The target was the DUF4115 domain-containing protein from Priestia.

Target sequence: MTKALLIRKKKKKLKKKKTAKEKAEKEKAEKEKKDSGKQEYKEVQKTGRSATYALSGTDAFNLEVTSTQADTWLDVKNGKGNAFFSSILKKGETKEFDLTKETEARVNIGYSPGVELKVNGKAVDLPFDSSKQVRQVVTIQYQPAEAQ

Starting minibinder sequence: QKYSLEEMKAMFLKALSELADKVKDIETYRKYQEKLSKAKSEEELLRAFREFLKENGLSEEYYEEIRRKVNQ

This is the structural model for those sequences.
């Protein structure tokens, strides 16, 4: 990608961003607030190193992963093993995944101290105390509200 | 040669996370997570990973596999 194309892309994004960003942020915040207020996030199974949760009562499955203390290996895969992310999540970085079309997501966290998860904008706890399980696997099984 | 140090660290940290279920205690996992994260060269990464495998009774094939990948 040429330098001139990158600069043009940045300038166009900034100009559109003034009006579209304000609108999109309002709409996203309203949707996340509404969805997260009705959703249920319930532990289904827990082993010595991993846990499975059921997400229901919502028509969206958005996952945010933030690492606040250190870099960590992170991979996020669907139930068929297809990766949405497979890399280092840097200290202070947040990655967001729209998993609404998936029925299952597996989140492998190589260094869990300081890692925060949000499901549809609502913070959820890691299944284990990070001082007792540095590497954690979280599986989220999604049951769309409209598929009831 | 082919990979930066940061890219190599990612490869070793990935491999460590994939073997986490075969590690007997949290202190061993934490120790090698730290050693790999702080490594300053390919040689340090390889040495730390080989030590990890030996301490946990894991196959040397894991070492040879990642050694080949790093040297591609």
């Amino acid at each position: 990608m040429t330098k001139a194309l990158l600069i043009r892309k940045k300038k166009k994004k900034l100009k559109k961003k003034k009006t579209a960003k304000e609108k999109a942020e309002k709409e996203k915040a309203e949707k996340e607030k509404k969805d997260s207020g009705k959703q249920e996030y319930k532990e289904v199974q827990k082993t010595g190193r991993s846990a499975t949760y059921a997400l229901s009562g919502t028509d969206a499955f958005n996952l945010e992963v933030t690492s606040t203390q250190a870099d960590t290996w992170l991979d996020v895969k669907n139930g068929k093993g297809n990766a949405f992310f497979s890399s280092i999540l840097k200290k202070g970085e947040t990655k967001e995944f729209d998993l609404t079309k998936e029925t299952e997501a597996r989140v492998n966290i190589g260094y869990s101290p300081g890692v925060e998860l949000k499901v549809n904008g609502k913070a959820v706890d890691l299944p284990f105390d990070s001082s007792k399980q540095v590497r954690q696997v979280v599986t989220i099984q999604y049951q769309p509200a409209e598929a009831q | 040669q082919k990979y930066s140090l940061e890219e190599m660290k990612a490869m070793f940290l990935k491999a460590l996370s994939e073997l986490a279920d075969k590690v007997k205690d949290i202190e061993t996992y934490r120790k090698y997570q730290e050693k790999l994260s702080k490594a300053k060269s390919e040689e340090e990464l390889l040495r730390a990973f080989r030590e990890f495998l030996k301490e946990n009774g894991l196959s040397e094939e894991y070492y040879e596999e990642i050694r080949r990948k790093v040297n591609q």

All structures and outcomes here were computed rather than measured, so each statement about binding is a prediction from a modelled interface.

## Mutant 1: A10K/I26L

A10K/I26L was predicted to be severely damaging relative to the starting design. On binder helix 1, K10 lay against target W73, where alanine had met target I88. On helix 2, L26 kept target V134 but exchanged target K132 and Q133 for Y111 and P113. The binder shifted, losing its S17 hydrogen bonds and its D21 salt bridge to target R135.

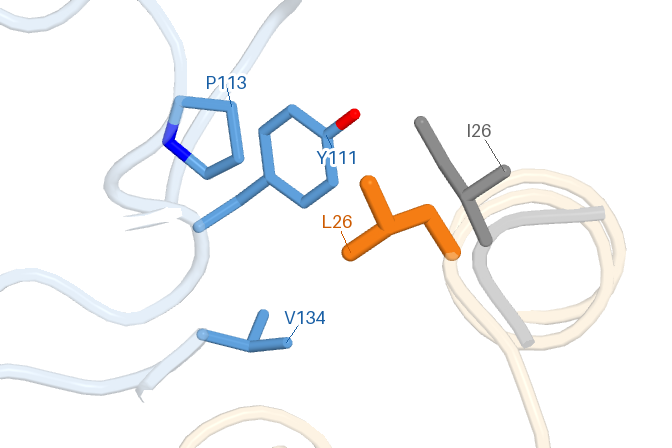
I26L near target Y111, P113 and V134, with the old binder laid onto the new pose (old side chain gray, new orange, target residues blue). Here and below, any dashes link polar atoms that lie close in one sampled model; the text counts only contacts that most of the models share.

## Mutant 2: A20P/D21E

With A20P/D21E, the modelled interface deteriorated sharply. Binder A20 had rested on target R135, and binder D21 had formed salt bridges with target R49 and R135; both replacements only grazed R135. Proline may have distorted helix 1, or the longer acid may have misplaced its charge.

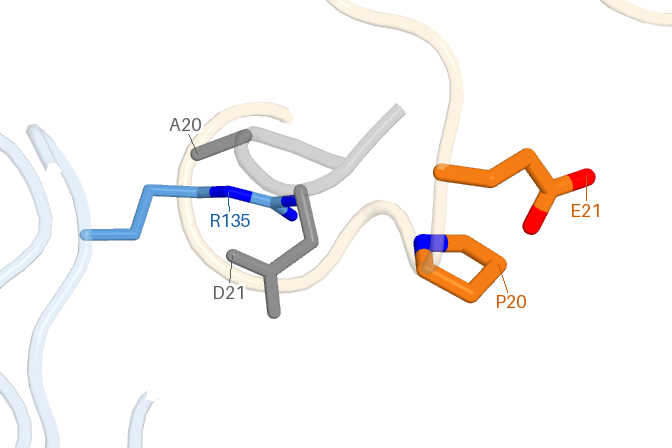
A20P/D21E beside target R135, with the old binder laid onto the new pose.

## Mutant 3: K14R/I26V

K14R/I26V outperformed the starting design in silico and became the running best. Binder R14 stayed on target W73, although near the like charge of target K77. The smaller V26 kept target V134 and released target K132 and Q133. Arginine's flat guanidinium may suit the tryptophan ring, but neither mutation was tested alone.

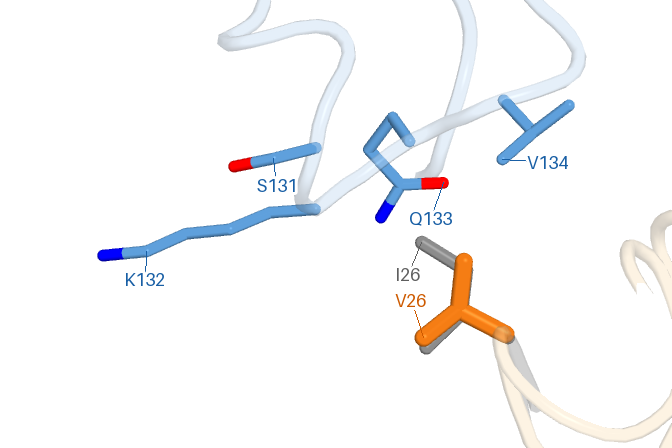
I26V with target S131, K132, Q133 and V134.

## Mutant 4: A10I/R30V

A10I/R30V was computed to be highly unfavorable. Binder A10 had sat against target W73 and I88, and binder R30 against target V134. The mutant could not be placed reliably, leaving no new contacts to interpret. Both replacements are beta-branched, which helices generally disfavor.

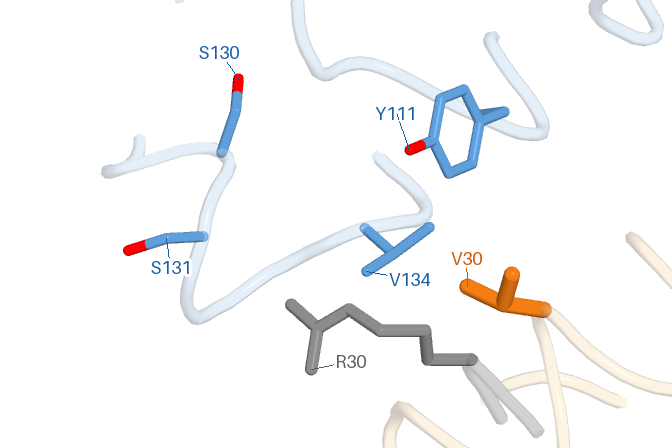
R30V with target Y111, S130, S131 and V134.

## Mutant 5: L13W/V26L

L13W/V26L underperformed by a wide margin in silico. Binder W13 spread beyond leucine's partner, target I88, onto target D71, T72 and W73, while binder L26 added target P113 to V134. The binder moved, losing its E6 salt bridge to target K90 and its S17 hydrogen bond to target N108. As in mutant 1, L26 accompanied a shift, though tryptophan's bulk could also have been responsible.

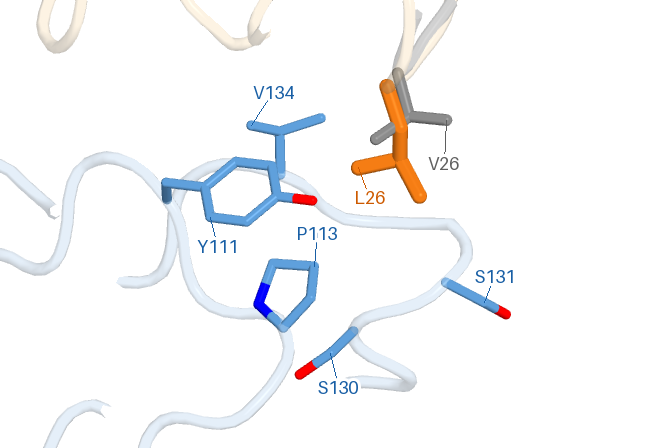
V26L near target Y111, P113 and V134, with the old binder laid onto the new pose.

## Mutant 6: R14V/S17E

R14V/S17E was predicted to be very harmful. It removed the arginine lying on target W73 and the serine hydrogen-bonded to target N108 and R135, and no dependable binding mode emerged. Glutamate may have been too large for the serine's site.

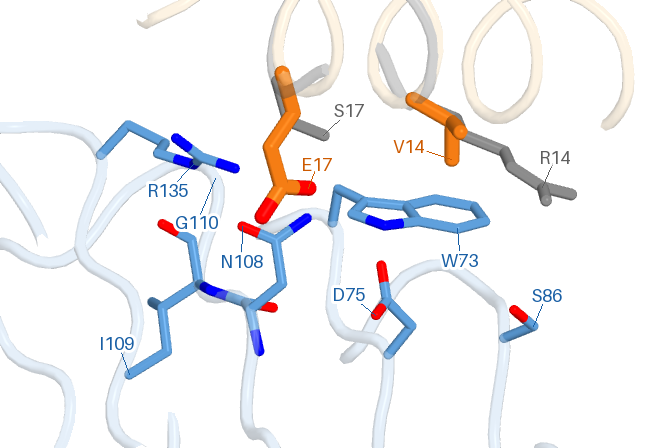
R14V/S17E laid onto the earlier design's pose, near target W73, N108, G110 and R135.

## Mutant 7: A10Q/A20V

The modelled interface deteriorated with A10Q/A20V. Binder Q10 kept alanine's contacts and added a hydrogen bond to target S87. Binder V20 lay against target R49 and R135 but lacked alanine's backbone hydrogen bond to R49. The salt bridge from binder D21 to target R135 also broke, perhaps outweighing the gains.

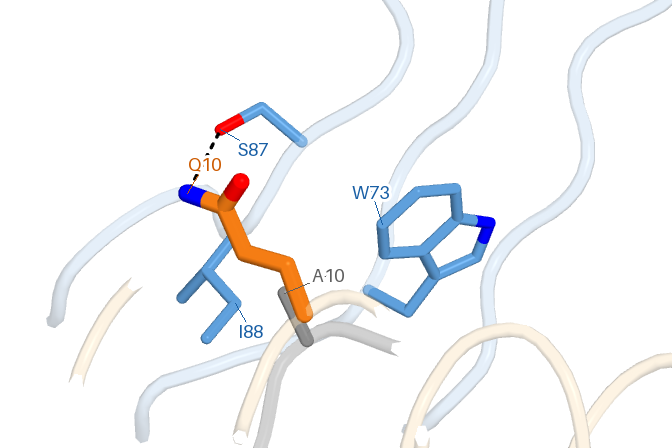
A10Q with target W73, S87 and I88.

## Mutant 8: R14N/Y29I

R14N/Y29I was computed to be strongly unfavorable. Binder N14 stayed on target W73 and hydrogen-bonded to it. Binder I29 touched target Y111 and V134 but, having no hydroxyl, lost tyrosine's bond to the target G110 backbone. Binder S17 lost its hydrogen bonds too, suggesting that the tyrosine had helped seat both helices.

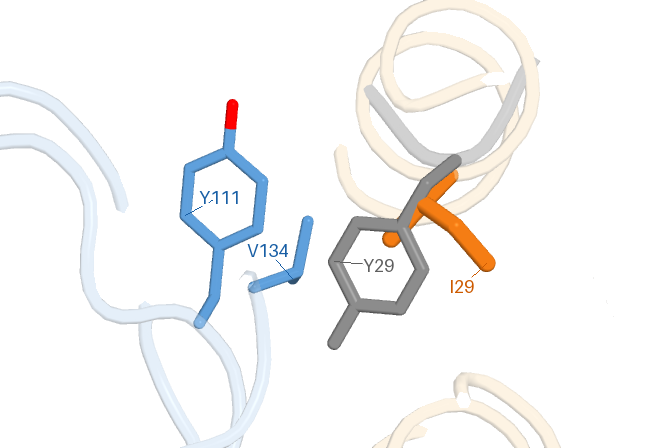
Y29I near target Y111 and V134, with the old binder laid onto the new pose.

## Mutant 9: R14G/S17Y

In silico, R14G/S17Y greatly underperformed the running best. No trustworthy placement was found. Glycine left no side chain to cover target W73, and tyrosine probably crowded the site where serine had bonded to target N108 and R135.

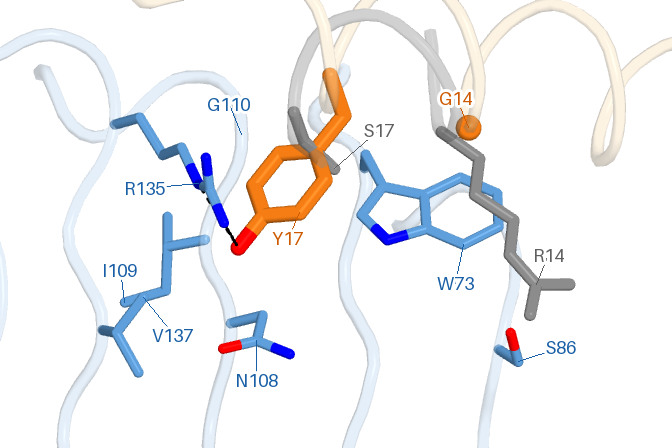
R14G/S17Y with target W73, N108, G110 and R135.

## Mutant 10: L13M/Q33N

The modelled interface improved with L13M/Q33N, and both mutations were carried forward. The flexible M13 kept target I88 and also reached target D71 and T72. The shorter N33 stayed on target Y111 and gained a hydrogen bond to the target D71 backbone; binder S37 bonded to D71 as well. These gains apparently outweighed the loss of binder S17's earlier hydrogen bonds and of the salt bridge from binder D21 to target R135.

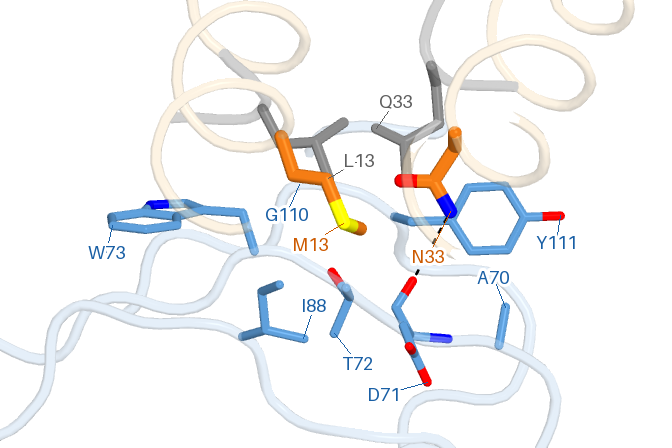
L13M/Q33N with target D71, T72, I88 and Y111.

## Mutant 11: E18D/L36F

E18D/L36F was predicted to be advantageous and became the running best. Neither position 18 on helix 1 nor position 36 on helix 2 made a lasting target contact, before or after, so the contacts did not explain the gain.

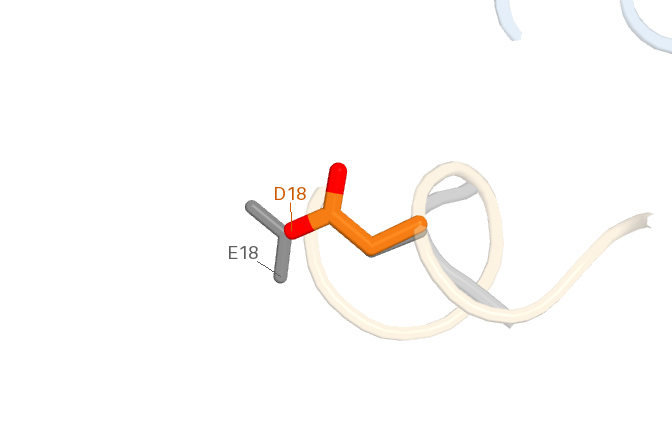
E18D, with no target residue close enough to draw.

## Mutant 12: E6A/K9Q

E6A/K9Q was predicted to be tolerated, without a gain, and was not kept. Binder A6 gave up the salt bridge to target K90, and binder Q9 only brushed target I88, as lysine had. The bond from binder S37 to target D71 also disappeared, so neither polar link seemed essential.

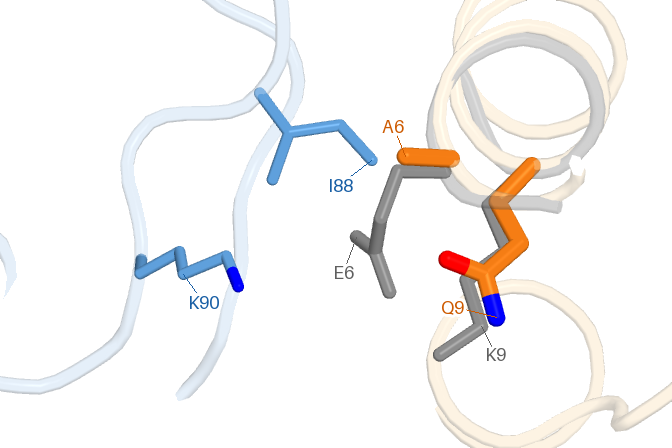
E6A/K9Q with target I88 and K90.

## Mutant 13: E6L/S37E

E6L/S37E was computed to be neutral, leaving the running best in place. Binder L6 traded the salt bridge for packing against target I88 and K90. Binder E37 bonded to the target D71 backbone but, unlike serine, brought a negative charge near that acid, and the effects may have cancelled.

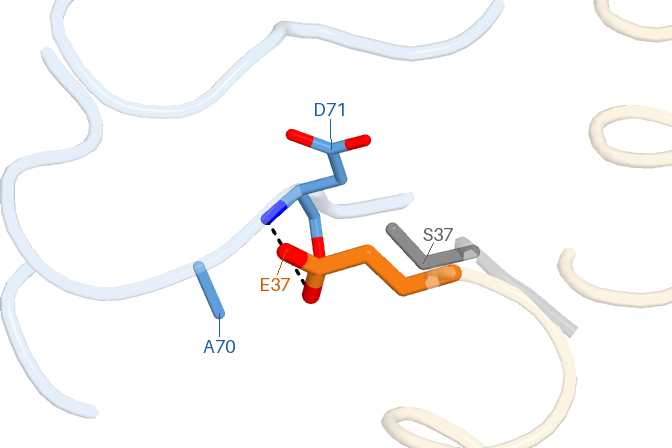
S37E with target A70 and D71.

## Mutant 14: A20V/S37A

Predicted to be harmless but no better, A20V/S37A was not carried forward. Binder V20 added target R49 to its contact with R135, and binder A37 still touched target D71 without the hydrogen bond. The decline in mutant 7 may therefore have come from A10Q, or from breaking a salt bridge to target R135 that was already absent here.

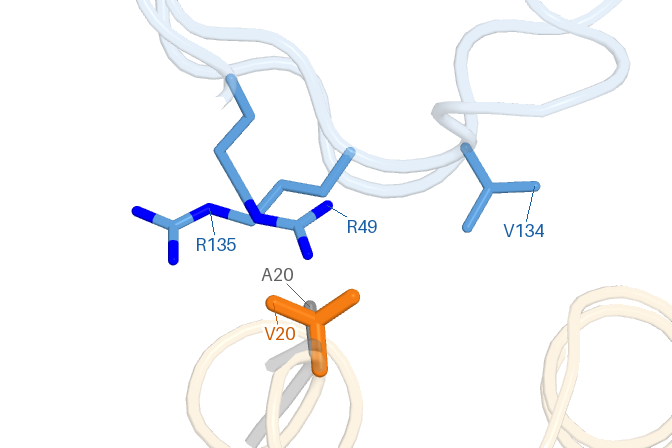
A20V with target R49, V134 and R135.

## Mutant 15: A20K/D21G

A20K/D21G was predicted to be highly damaging. Binder K20 scarcely reached target R135, on which alanine had rested, and binder G21 lost the salt bridge to target R49. The hydrogen bonds of binder Y29 and S37 went too. Adding a positive charge and removing an acid beside two target arginines probably caused repulsion.

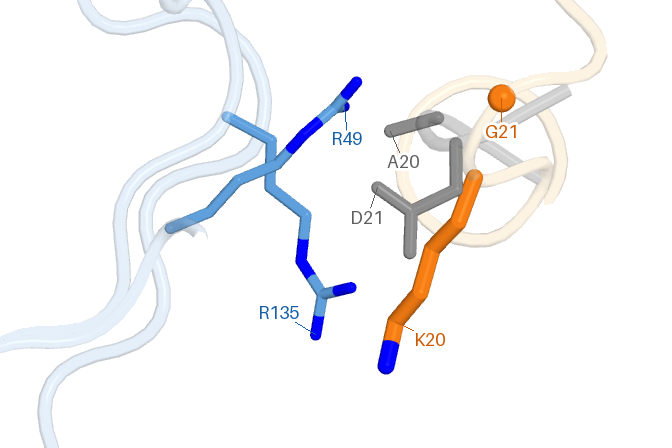
A20K/D21G with target R49 and R135.

## Mutant 16: E6K/A20L

E6K/A20L heavily underperformed in silico, and its position on the target was uncertain. Lysine reversed the charge that had paired with target K90, while leucine added bulk where alanine had met target R135. Either could have been responsible.

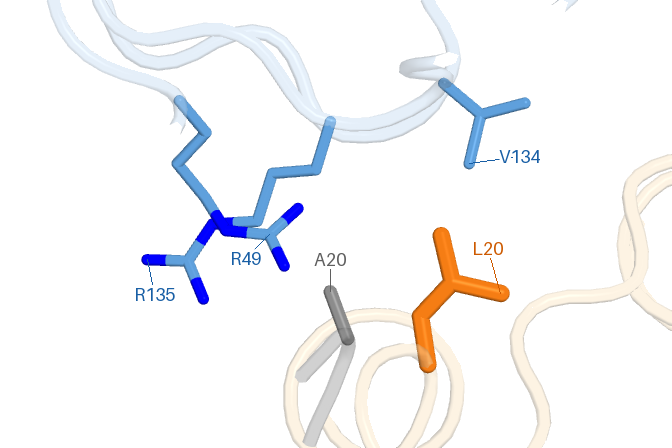
A20L with target R49, V134 and R135.

## Mutant 17: E6D/R30L

With E6D/R30L, the modelled interface held about level, and the running best stood. Binder D6 preserved the salt bridge to target K90. Binder L30 kept arginine's contact with target Y111 and added target V134, while binder Y29 lost touch with Y111. Position 30 thus seemed to need packing more than charge.

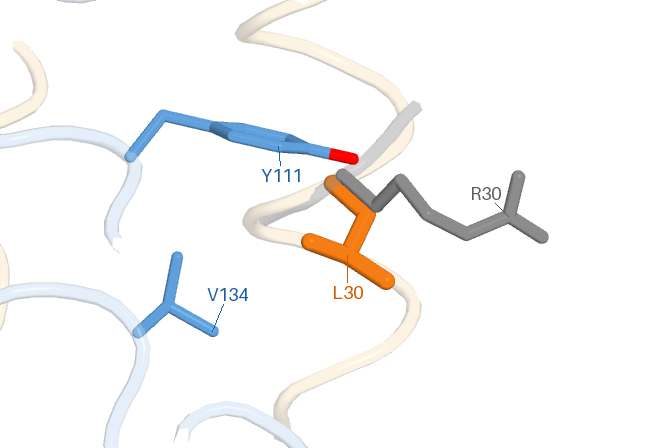
R30L with target Y111 and V134.

## Overall best

The overall best was mutant 11, carrying L13M/K14R/E18D/I26V/Q33N/L36F. It far outperformed the starting design in silico, and its interface was predicted with confidence.

Final sequence: QKYSLEEMKAMFMRALSDLADKVKDVETYRKYNEKFSKAKSEEELLRAFREFLKENGLSEEYYEEIRRKVNQ

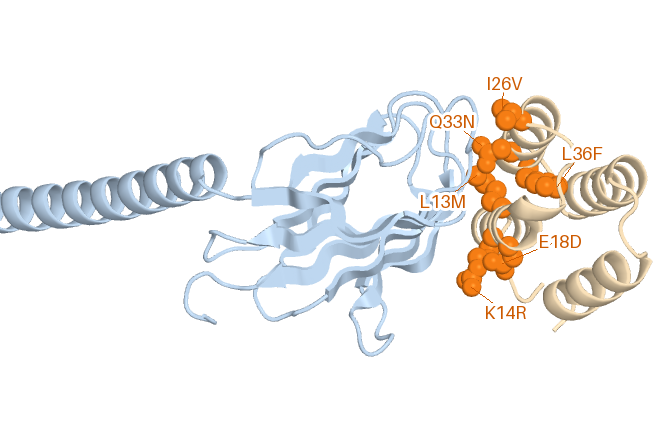
The whole final complex, with the target pale blue, the binder pale orange and side chains that differ from the start as orange spheres.

## What the target wants

On helix 1, the predictions favored a small A10 against target W73 and I88, a flexible M13 spanning target D71, T72 and I88, and a long R14 over target W73. Further along, they favored small residues, S17 and A20, beside target R135, and the short acid D21 paired with target R49.

On helix 2, they favored a compact V26 on target V134, the Y29 hydroxyl at the target G110 backbone, and the short N33 amide between target D71 and Y111. Binder D18 and F36 came with a gain despite making no steady contact. Binder positions 6, 9 and 37 were fairly permissive, and position 30 accepted arginine or leucine against target Y111.

The predictions disfavored designs with larger residues at binder positions 10 or 17, tryptophan at 13, short side chains at 14, proline or leucine at 20, leucine at 26 or valine at 30. They also disfavored replacing binder D21 or Y29, and placing lysine at 6 or 20 opposite the target's positive charges. Because every mutant carried two mutations, these single-position preferences remain inferences.